Reading a nanobody interface, substitution by substitution

The target, an alphaproteobacterial molybdopterin synthase sulfur carrier subunit: MTNVGHNSGDAAASQRHVVTVSLPTALVRLFPGSPNQVQIEARDVAEVVDGLEERWPGMRDRLTDSRPSIRKHLNIFVGADKAQLDTPVSAGTKVTILTAMSGG

The starting binder, a nanobody: QVQLVESGGGLVQPGGSLRLSCAASGSISSLDAMGWYRQAPGEQRESVASMTIGGLIDYADSVKGRFTISRDNAKNTVALQMNSLKPEDTAVYYCHALYWTPERLGEYWGQGTQVTVSS

The two are predicted to dock like this:
């Protein structure tokens, strides 16, 4: 009567999902050929950034710093919630990257 | 602060040509992209042509083959040669510049220059 159960919660949290990523116009201008929306398979925001970098080399450097963290002049949202790089993503959720710029 | 100054707009007949120029001045570091947008009355502003500091160029489909963008990165100037102009090219044309540094994002617009293509 030996209990050999293992906690698999981390395995479930590691599943990738296809999410729609909305890119700010300024980022699209720096990477000709990139669209305003793109689908990326990812577990979390960090993997969203990885997927963007694979398609458009140089995007990671514009979005994150070396700590790593999301750059201060940007916000990334998962659905309605402001996110960090380790924020998980769910199927059908929109990931929105916004610049902190207002006019001028 | 960066200021963008456009020149070269005007009235031209269909089939004619114009050359727009834009110079950036002020407290300038590198500009990662410069380009041109246009806005016709009652419409949204749309990208016409842009060039990154690395030389990558993008054109709107409606202007490919007719418009040519060029840039002098050392002088932070951009030009748009517009050939074979059509009435649908009528709009205010805005110079646009962008920098995206590790610390900040700057986006700058000129005051606009009117281009009118009419017989």
């Amino acid at each position: 009567m030996t209990n050999v159960g293992h906690n698999s919660g981390d395995a479930a949290a590691s599943q990738r999902h296809v999410v729609t990523v909305s890119l700010p116009t300024a980022l699209v201008r720096l990477f000709p050929g990139s669209p305003n929306q793109v689908q990326i398979e990812a577990r979390d925001v960090a993997e969203v950034v990885d997927g963007l970098e694979e398609r458009w080399p140089g995007m990671r450097d514009r979005l994150t710093d070396s700590r790593p963290s999301i750059r201060k002049h940007l916000n990334i949202f998962v659905g309605a919630d402001k996110a960090q790089l380790d924020t998980p993503v769910s199927a059908g959720t929109k990931v929105t990257i916004l610049t902190a710029m207002s006019g001028g | 602060q960066v200021q963008l100054v456009e020149s070269g707009g005007g009235l031209v007949q269909p089939g004619g040509s114009l050359r727009l120029s834009c110079a950036a001045s002020g407290s300038i570091s590198s500009l990662d992209a410069m380009g041109w947008y246009r806005q016709a009355p009652g419409e949204q502003r749309e990208s016409v042509a842009s060039m990154t500091i690395g030389g990558l160029i993008d054109y709107a489909d409606s202007v490919k083959g007719r418009f040519t963008i060029s840039r002098d990165n050392a002088k932070n100037t951009v030009a748009l040669q517009m050939n074979s102009l059509k009435p649908e090219d009528t709009a205010v044309y805005y110079c646009h510049a962008l920098y995206w540094t590790p610390e900040r994002l700057g986006e700058y617009w000129g005051q606009g220059t009117q281009v009118t293509v009419s017989s």

The site on the target includes a helical patch around A26, L27, R29 and L30, with P32 just beyond it, along with R62, R71, H73, L74, T99 and M101. At the start, the binder's W100, in CDR3, packs against much of this surface. Numbering runs sequentially along each chain, without an antibody scheme. All structures and binding effects here are computed, not measured.

Substitutions are always in the binder, and each variant is compared with its parent, the best design so far.

Could L105I/G106L give the binder a tighter hold on the target?

Result: No, the predicted hold stays similar, and the parent remains. In CDR3, I105 keeps the target's H73 and T99 but trades A26 and M101 for L74, while L106 merely grazes target G103. One set of nonpolar contacts seems to replace another of similar worth.

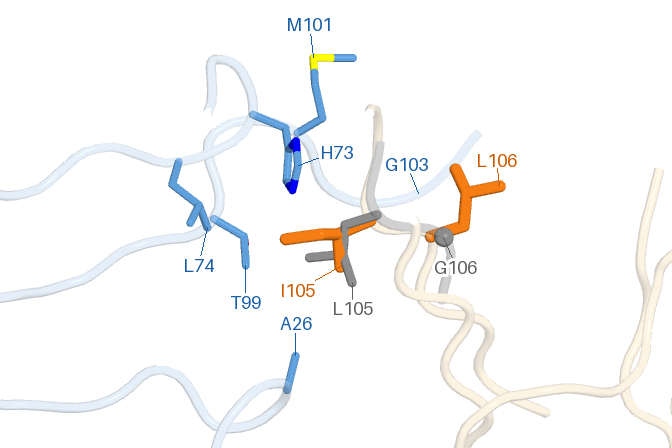
L105I/G106L with target A26, H73, L74, T99, M101 and G103; in the close-ups, old side chains are gray, new ones orange and target residues blue. Here and below, any dashes link polar atoms that lie close in one sampled model; a bond that most other predictions lack is treated as absent in the text.

Is the L98D/L105I variant expected to be a stronger binder than the parent?

Result: No, weaker, with no reliable pose. The parent's L98, in CDR3, rests on the target's A26 and L30, an awkward place to bury a charge. Since I105 was tolerated in the previous pairing, aspartate is the likelier cause.

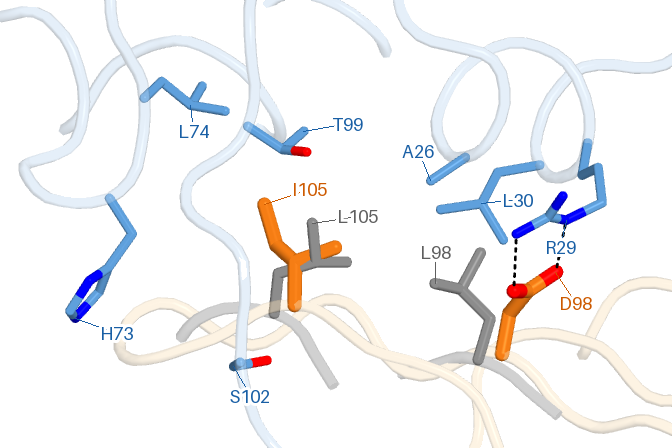
L98D/L105I with target A26, R29, L30, H73, L74, T99 and S102.

True or false: D32F/H96R is predicted to cost the binder some of its binding.

Result: True, much is lost, and the complex cannot be placed with confidence. The binder's D32, in CDR1, forms a salt bridge with target R62, which phenylalanine cannot do. Its H96, in CDR3, hydrogen-bonds to target R29, where arginine would bring like charges together. Either could account for the loss.

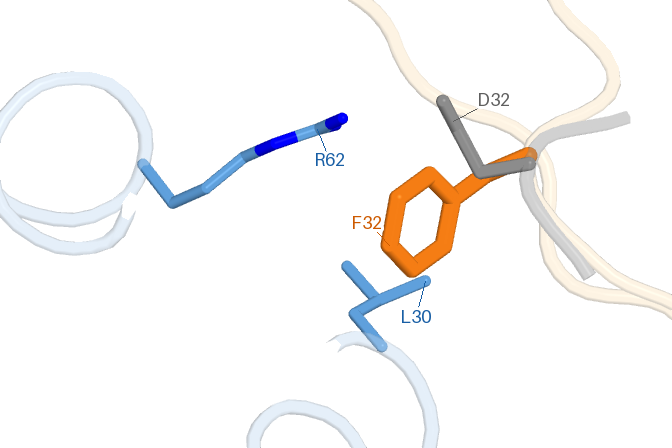
D32F, laid onto the parent's pose, with target L30 and R62.

What verdict would you expect for E107R/Y108F?

Result: Very unfavourable; predicted binding falls sharply, leaving no dependable pose. In the parent's CDR3, E107 pairs with the target's R29 and packs on M101, whereas Y108 only brushes target G104. Reversing a charge beside arginine looks more damaging than removing a peripheral hydroxyl, though the two are not separated.

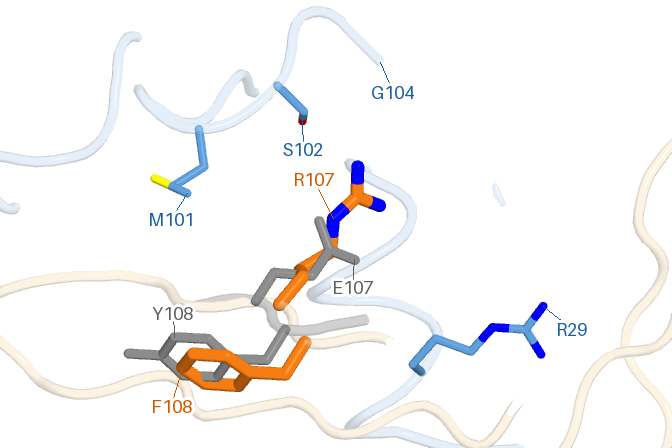
E107R/Y108F with target R29, M101, S102 and G104.

Consider G106S/Y108L. Does it raise, lower or preserve modelled binding?

Result: It lowers it, and the pose becomes uncertain. The parent's G106 and Y108 make only glancing contact with the target's M101 and G104, so contacts do not explain the drop. A change in the shape of CDR3 is one possibility.

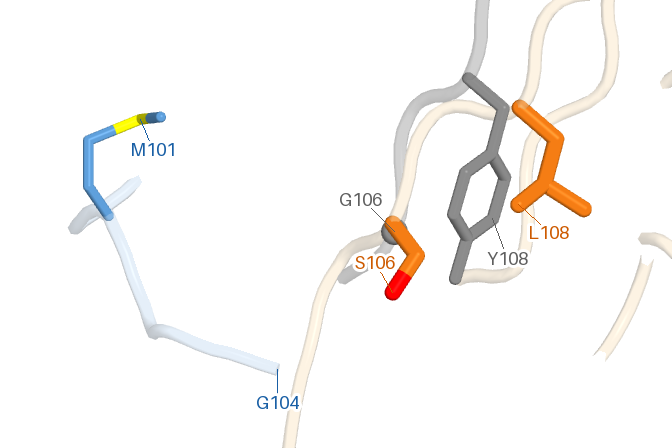
G106S/Y108L with target M101 and G104.

Is the R104Y/G106A variant predicted to bind more strongly?

Result: Yes, it appears to, and it becomes the parent. The binder's R104 only skimmed target H73; now the backbones of Y104, P102 and E103 hydrogen-bond to that histidine. A106 has no steady contact. Some contacts go, including binder P102's bond to target R71 and binder L105's packing on target M101. The loop seems to resettle around the histidine, perhaps helped by shedding a positive charge near an arginine-rich site.

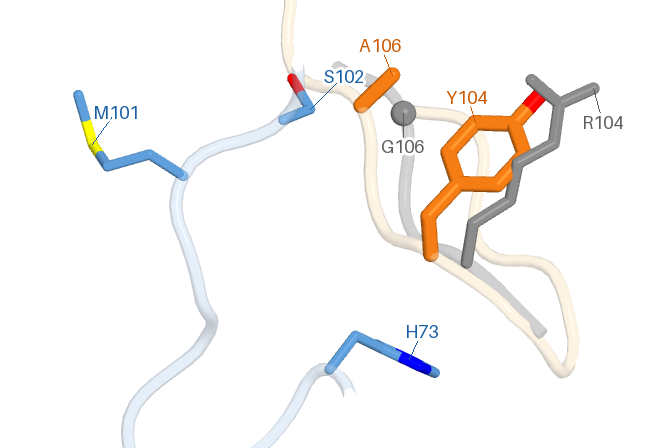
R104Y/G106A with target H73, M101 and S102.

Could D32N/E103Q tighten the binder's hold?

Result: No, the predicted hold is far looser, with no trustworthy pose. In this parent, D32 only grazes the target's L30 and R62, and E103 reaches target H73 through its backbone, so direct contacts say little. Both substitutions keep the shape but remove a negative charge, which may weaken the general attraction to the target's arginines.

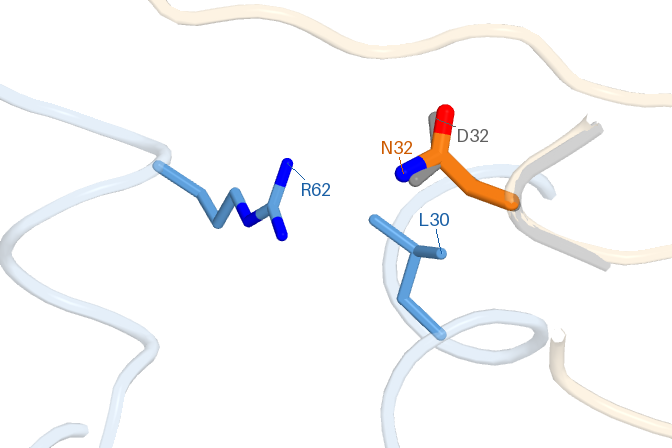
D32N with target L30 and R62.

Is D58K/A106G expected to be a stronger binder than the parent?

Result: No, much weaker, and its placement is unresolved. The binder's D58, in CDR2, scarcely meets target P32, and A106 holds nothing steadily. Lysine again makes the binder more positive, and glycine may loosen CDR3, but both explanations are inferences.

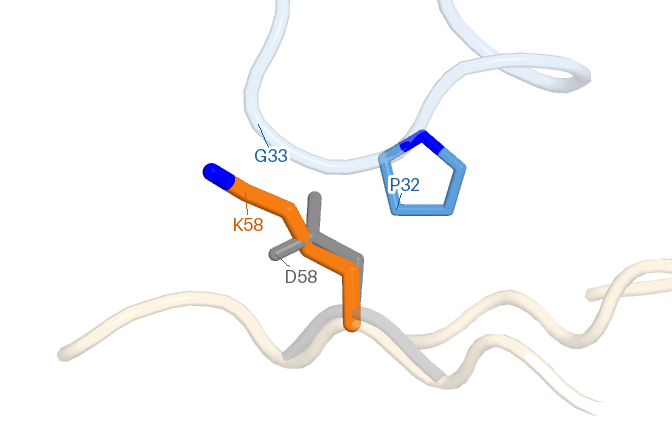
D58K, laid onto the parent's pose, with target P32 and G33.

True or false: E103Y/A106T would cost the binder some predicted binding.

Result: True, binding is lost. Yet Y103 keeps the backbone bond to target H73, T106 stays clear of the target as alanine did, and binder P102 even regains its bond to target R71. The contacts offer no explanation, although another acidic side chain has gone.

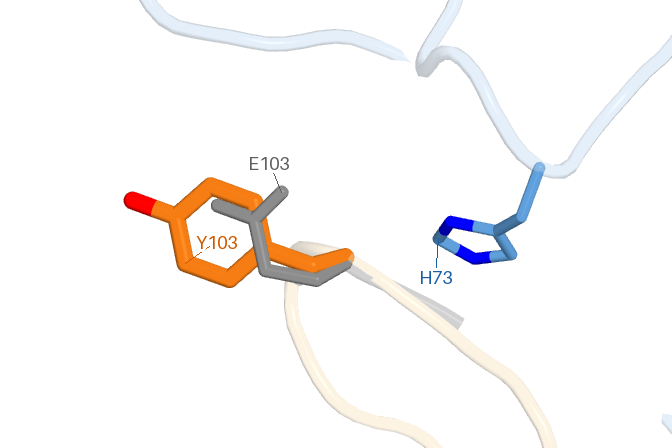
E103Y with target H73.

What verdict would you give A33V/P102Y?

Result: Favourable; computed binding goes up, and both substitutions are carried forward. In CDR1, valine packs on the target's R29 and L30, which alanine hardly reached, plausibly filling a gap. In CDR3, Y102 gives up proline's backbone bond to target H73, but hydrogen-bonds to target D61 and lies against R71. The binder's E103 and Y104 also release target H73, while its W100 packs there again. With so much rearranged, the credit cannot be divided.

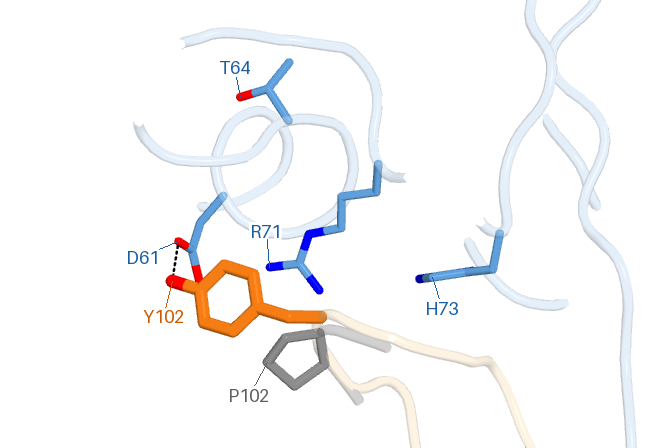
P102Y with target D61, T64, R71 and H73.

Consider Y102P/L105V. Does it raise, lower or preserve predicted binding?

Result: It raises it, giving a new parent. The tyrosine's contacts with target D61 and R71 disappear, and the backbones of binder P102 and E103 bond to target H73 once more. The smaller V105 leaves the target's A26 but keeps T99, M101 and the backbone bonds to S102. Proline and a branched valine may together steady the loop. Tyrosine at 102 is evidently dispensable here, while the binder's V33 stays.

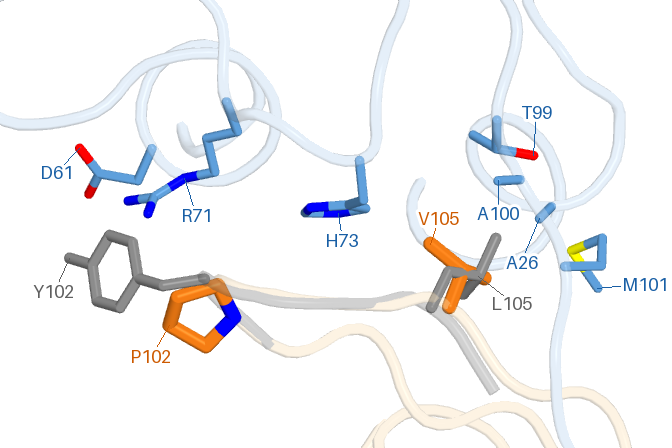
Y102P/L105V with target A26, D61, R71, H73, T99, A100 and M101.

Is the I53S/L98I variant predicted to bind more strongly?

Result: Yes, it appears to, and it takes over as parent. Position 53, in CDR2, has no lasting contact with either side chain. This parent's L98 packs on the target's A26 and R29, and isoleucine adds L30, suggesting that its branching suits the helix better. Binder T52 also gains target L30, while binder V105 moves from the target's M101 and S102 to H73. A contribution from serine cannot be excluded.

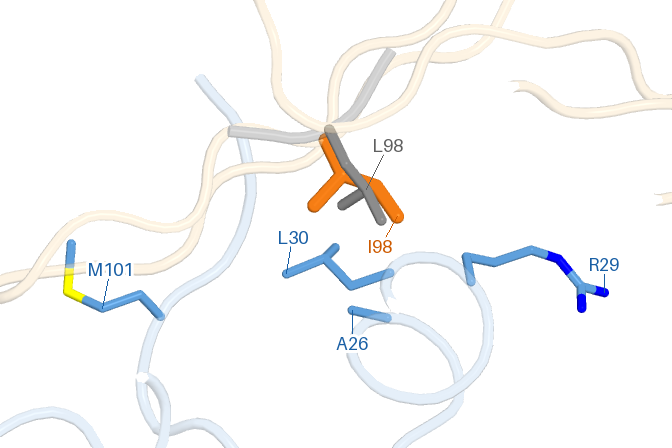
L98I with target A26, R29, L30 and M101.

Could L56Y/Y108F give the binder a tighter hold?

Result: No, a looser hold is predicted. In CDR2, Y56 packs on target P32 just as leucine did, and F108 gains contact with target G103. However, binder T52 loses target L30. The bulkier ring at 56 may nudge CDR2 away from the helix, though every change tried at 108 has also come in a weaker variant.

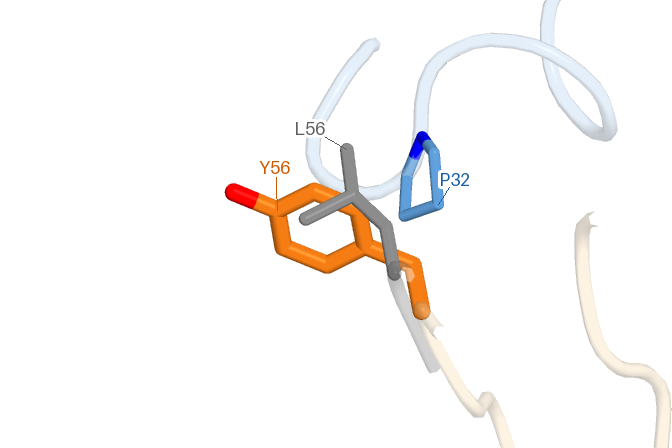
L56Y with target P32.

Is S50W/T52V expected to be a stronger binder than the parent?

Result: No, weaker. Both sit in CDR2. Tryptophan packs on target R29, which serine only brushed, and valine keeps threonine's contacts with the target's L30 and P32. Meanwhile binder V105 loses target H73. Perhaps the large ring shifts the binder, so that added contact in one place costs fit in another.

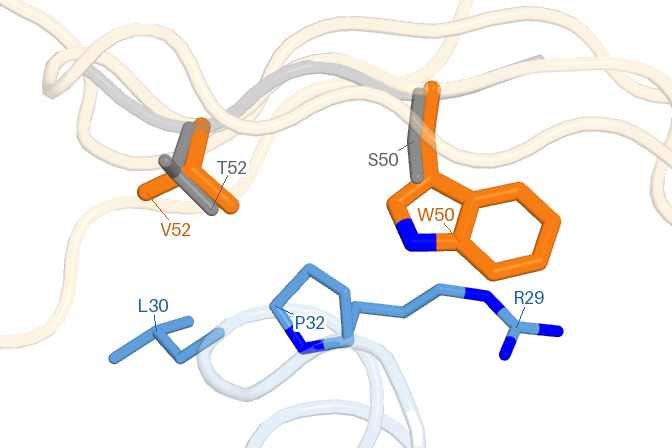
S50W/T52V with target R29, L30 and P32.

True or false: E103D/V105L would cost the binder some modelled binding.

Result: True, binding drops. D103 keeps the negative charge but loses the backbone bond to target H73. L105 retains target T99 and reaches A26, yet it too leaves H73. Both positions thus withdraw from the histidine, a plausible reason for the decline, and charge alone is not enough to preserve this pairing.

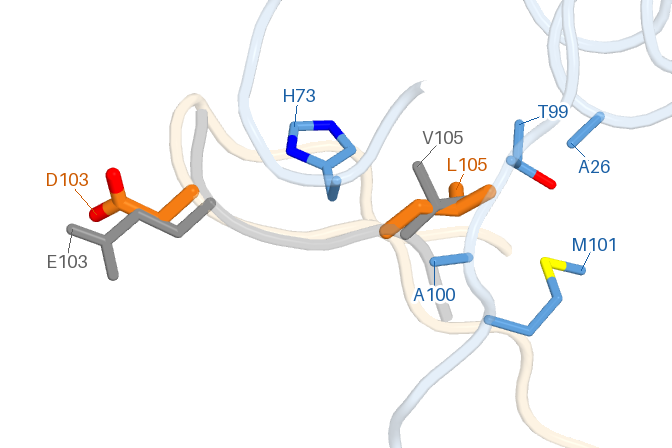
E103D/V105L with target A26, H73, T99, A100 and M101.

What verdict would you give I98L/A106G?

Result: Unfavourable; predicted binding goes down. Leucine keeps the target's A26 and L30 but lets go of R29, and glycine just grazes target S102. The binder's T52 loses target L30 and its V105 loses target H73, and new packing on target M101 apparently fails to compensate. This fits a preference for isoleucine at 98, although a more flexible loop could also be responsible.

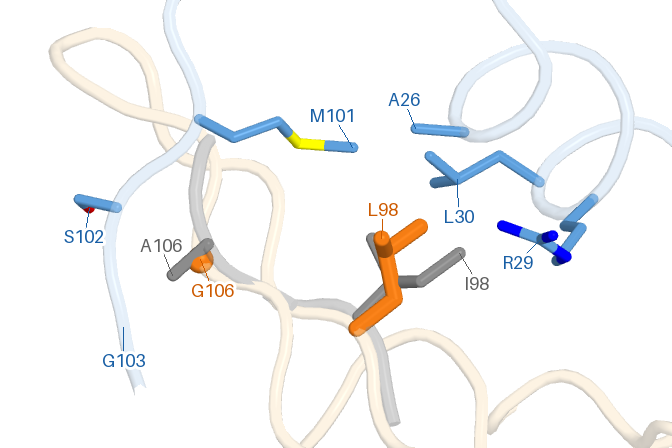
I98L/A106G with target A26, R29, L30, M101, S102 and G103.

The best design overall carries A33V/I53S/L98I/R104Y/L105V/G106A. It is predicted to bind far better than the starting nanobody, with a confidently modelled interface.

Its sequence: QVQLVESGGGLVQPGGSLRLSCAASGSISSLDVMGWYRQAPGEQRESVASMTSGGLIDYADSVKGRFTISRDNAKNTVALQMNSLKPEDTAVYYCHAIYWTPEYVAEYWGQGTQVTVSS

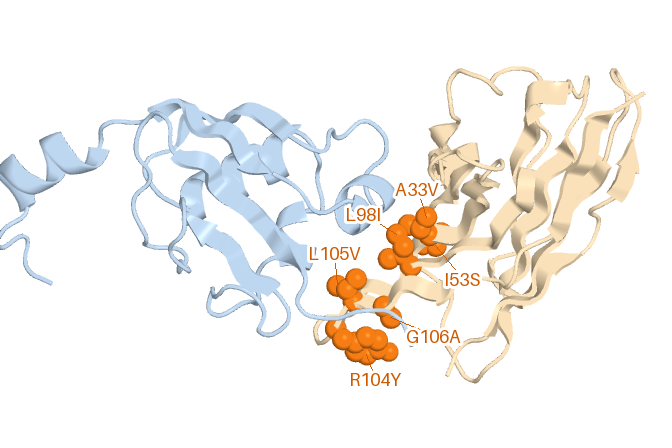
The whole final complex, with the target pale blue, the binder pale orange and the side chains that differ from the start as orange spheres.

What does this target want from a binder? The predictions favour a nonpolar cover over its A26, R29 and L30, supplied by the binder's compact, branched V33 and I98, with T52 and L56 extending it to target P32. At the centre, the binder's large aromatic W100, never varied here, packs on the target's A26, L27, L30, R62, L74 and T99 and hydrogen-bonds with R62. The target's arginines take polar partners: an acid, binder D32, for R62, and the hydrogen-bonding framework residue Y37 for R29.

The predictions also favour a CDR3 that presents the backbone of T101, P102 and E103 to target H73, with a small branched V105 against the target's H73 and T99. Tyrosine at binder position 104 and alanine at 106 accompany that arrangement.

They argue against removing or reversing the binder's negative charges at 32, 58, 103 and 107, placing a charge at 98, adding large rings at 50 or 56, and returning to glycine at 106. Every substitution was tried as part of a pair, so these preferences remain inferences from the pattern across variants.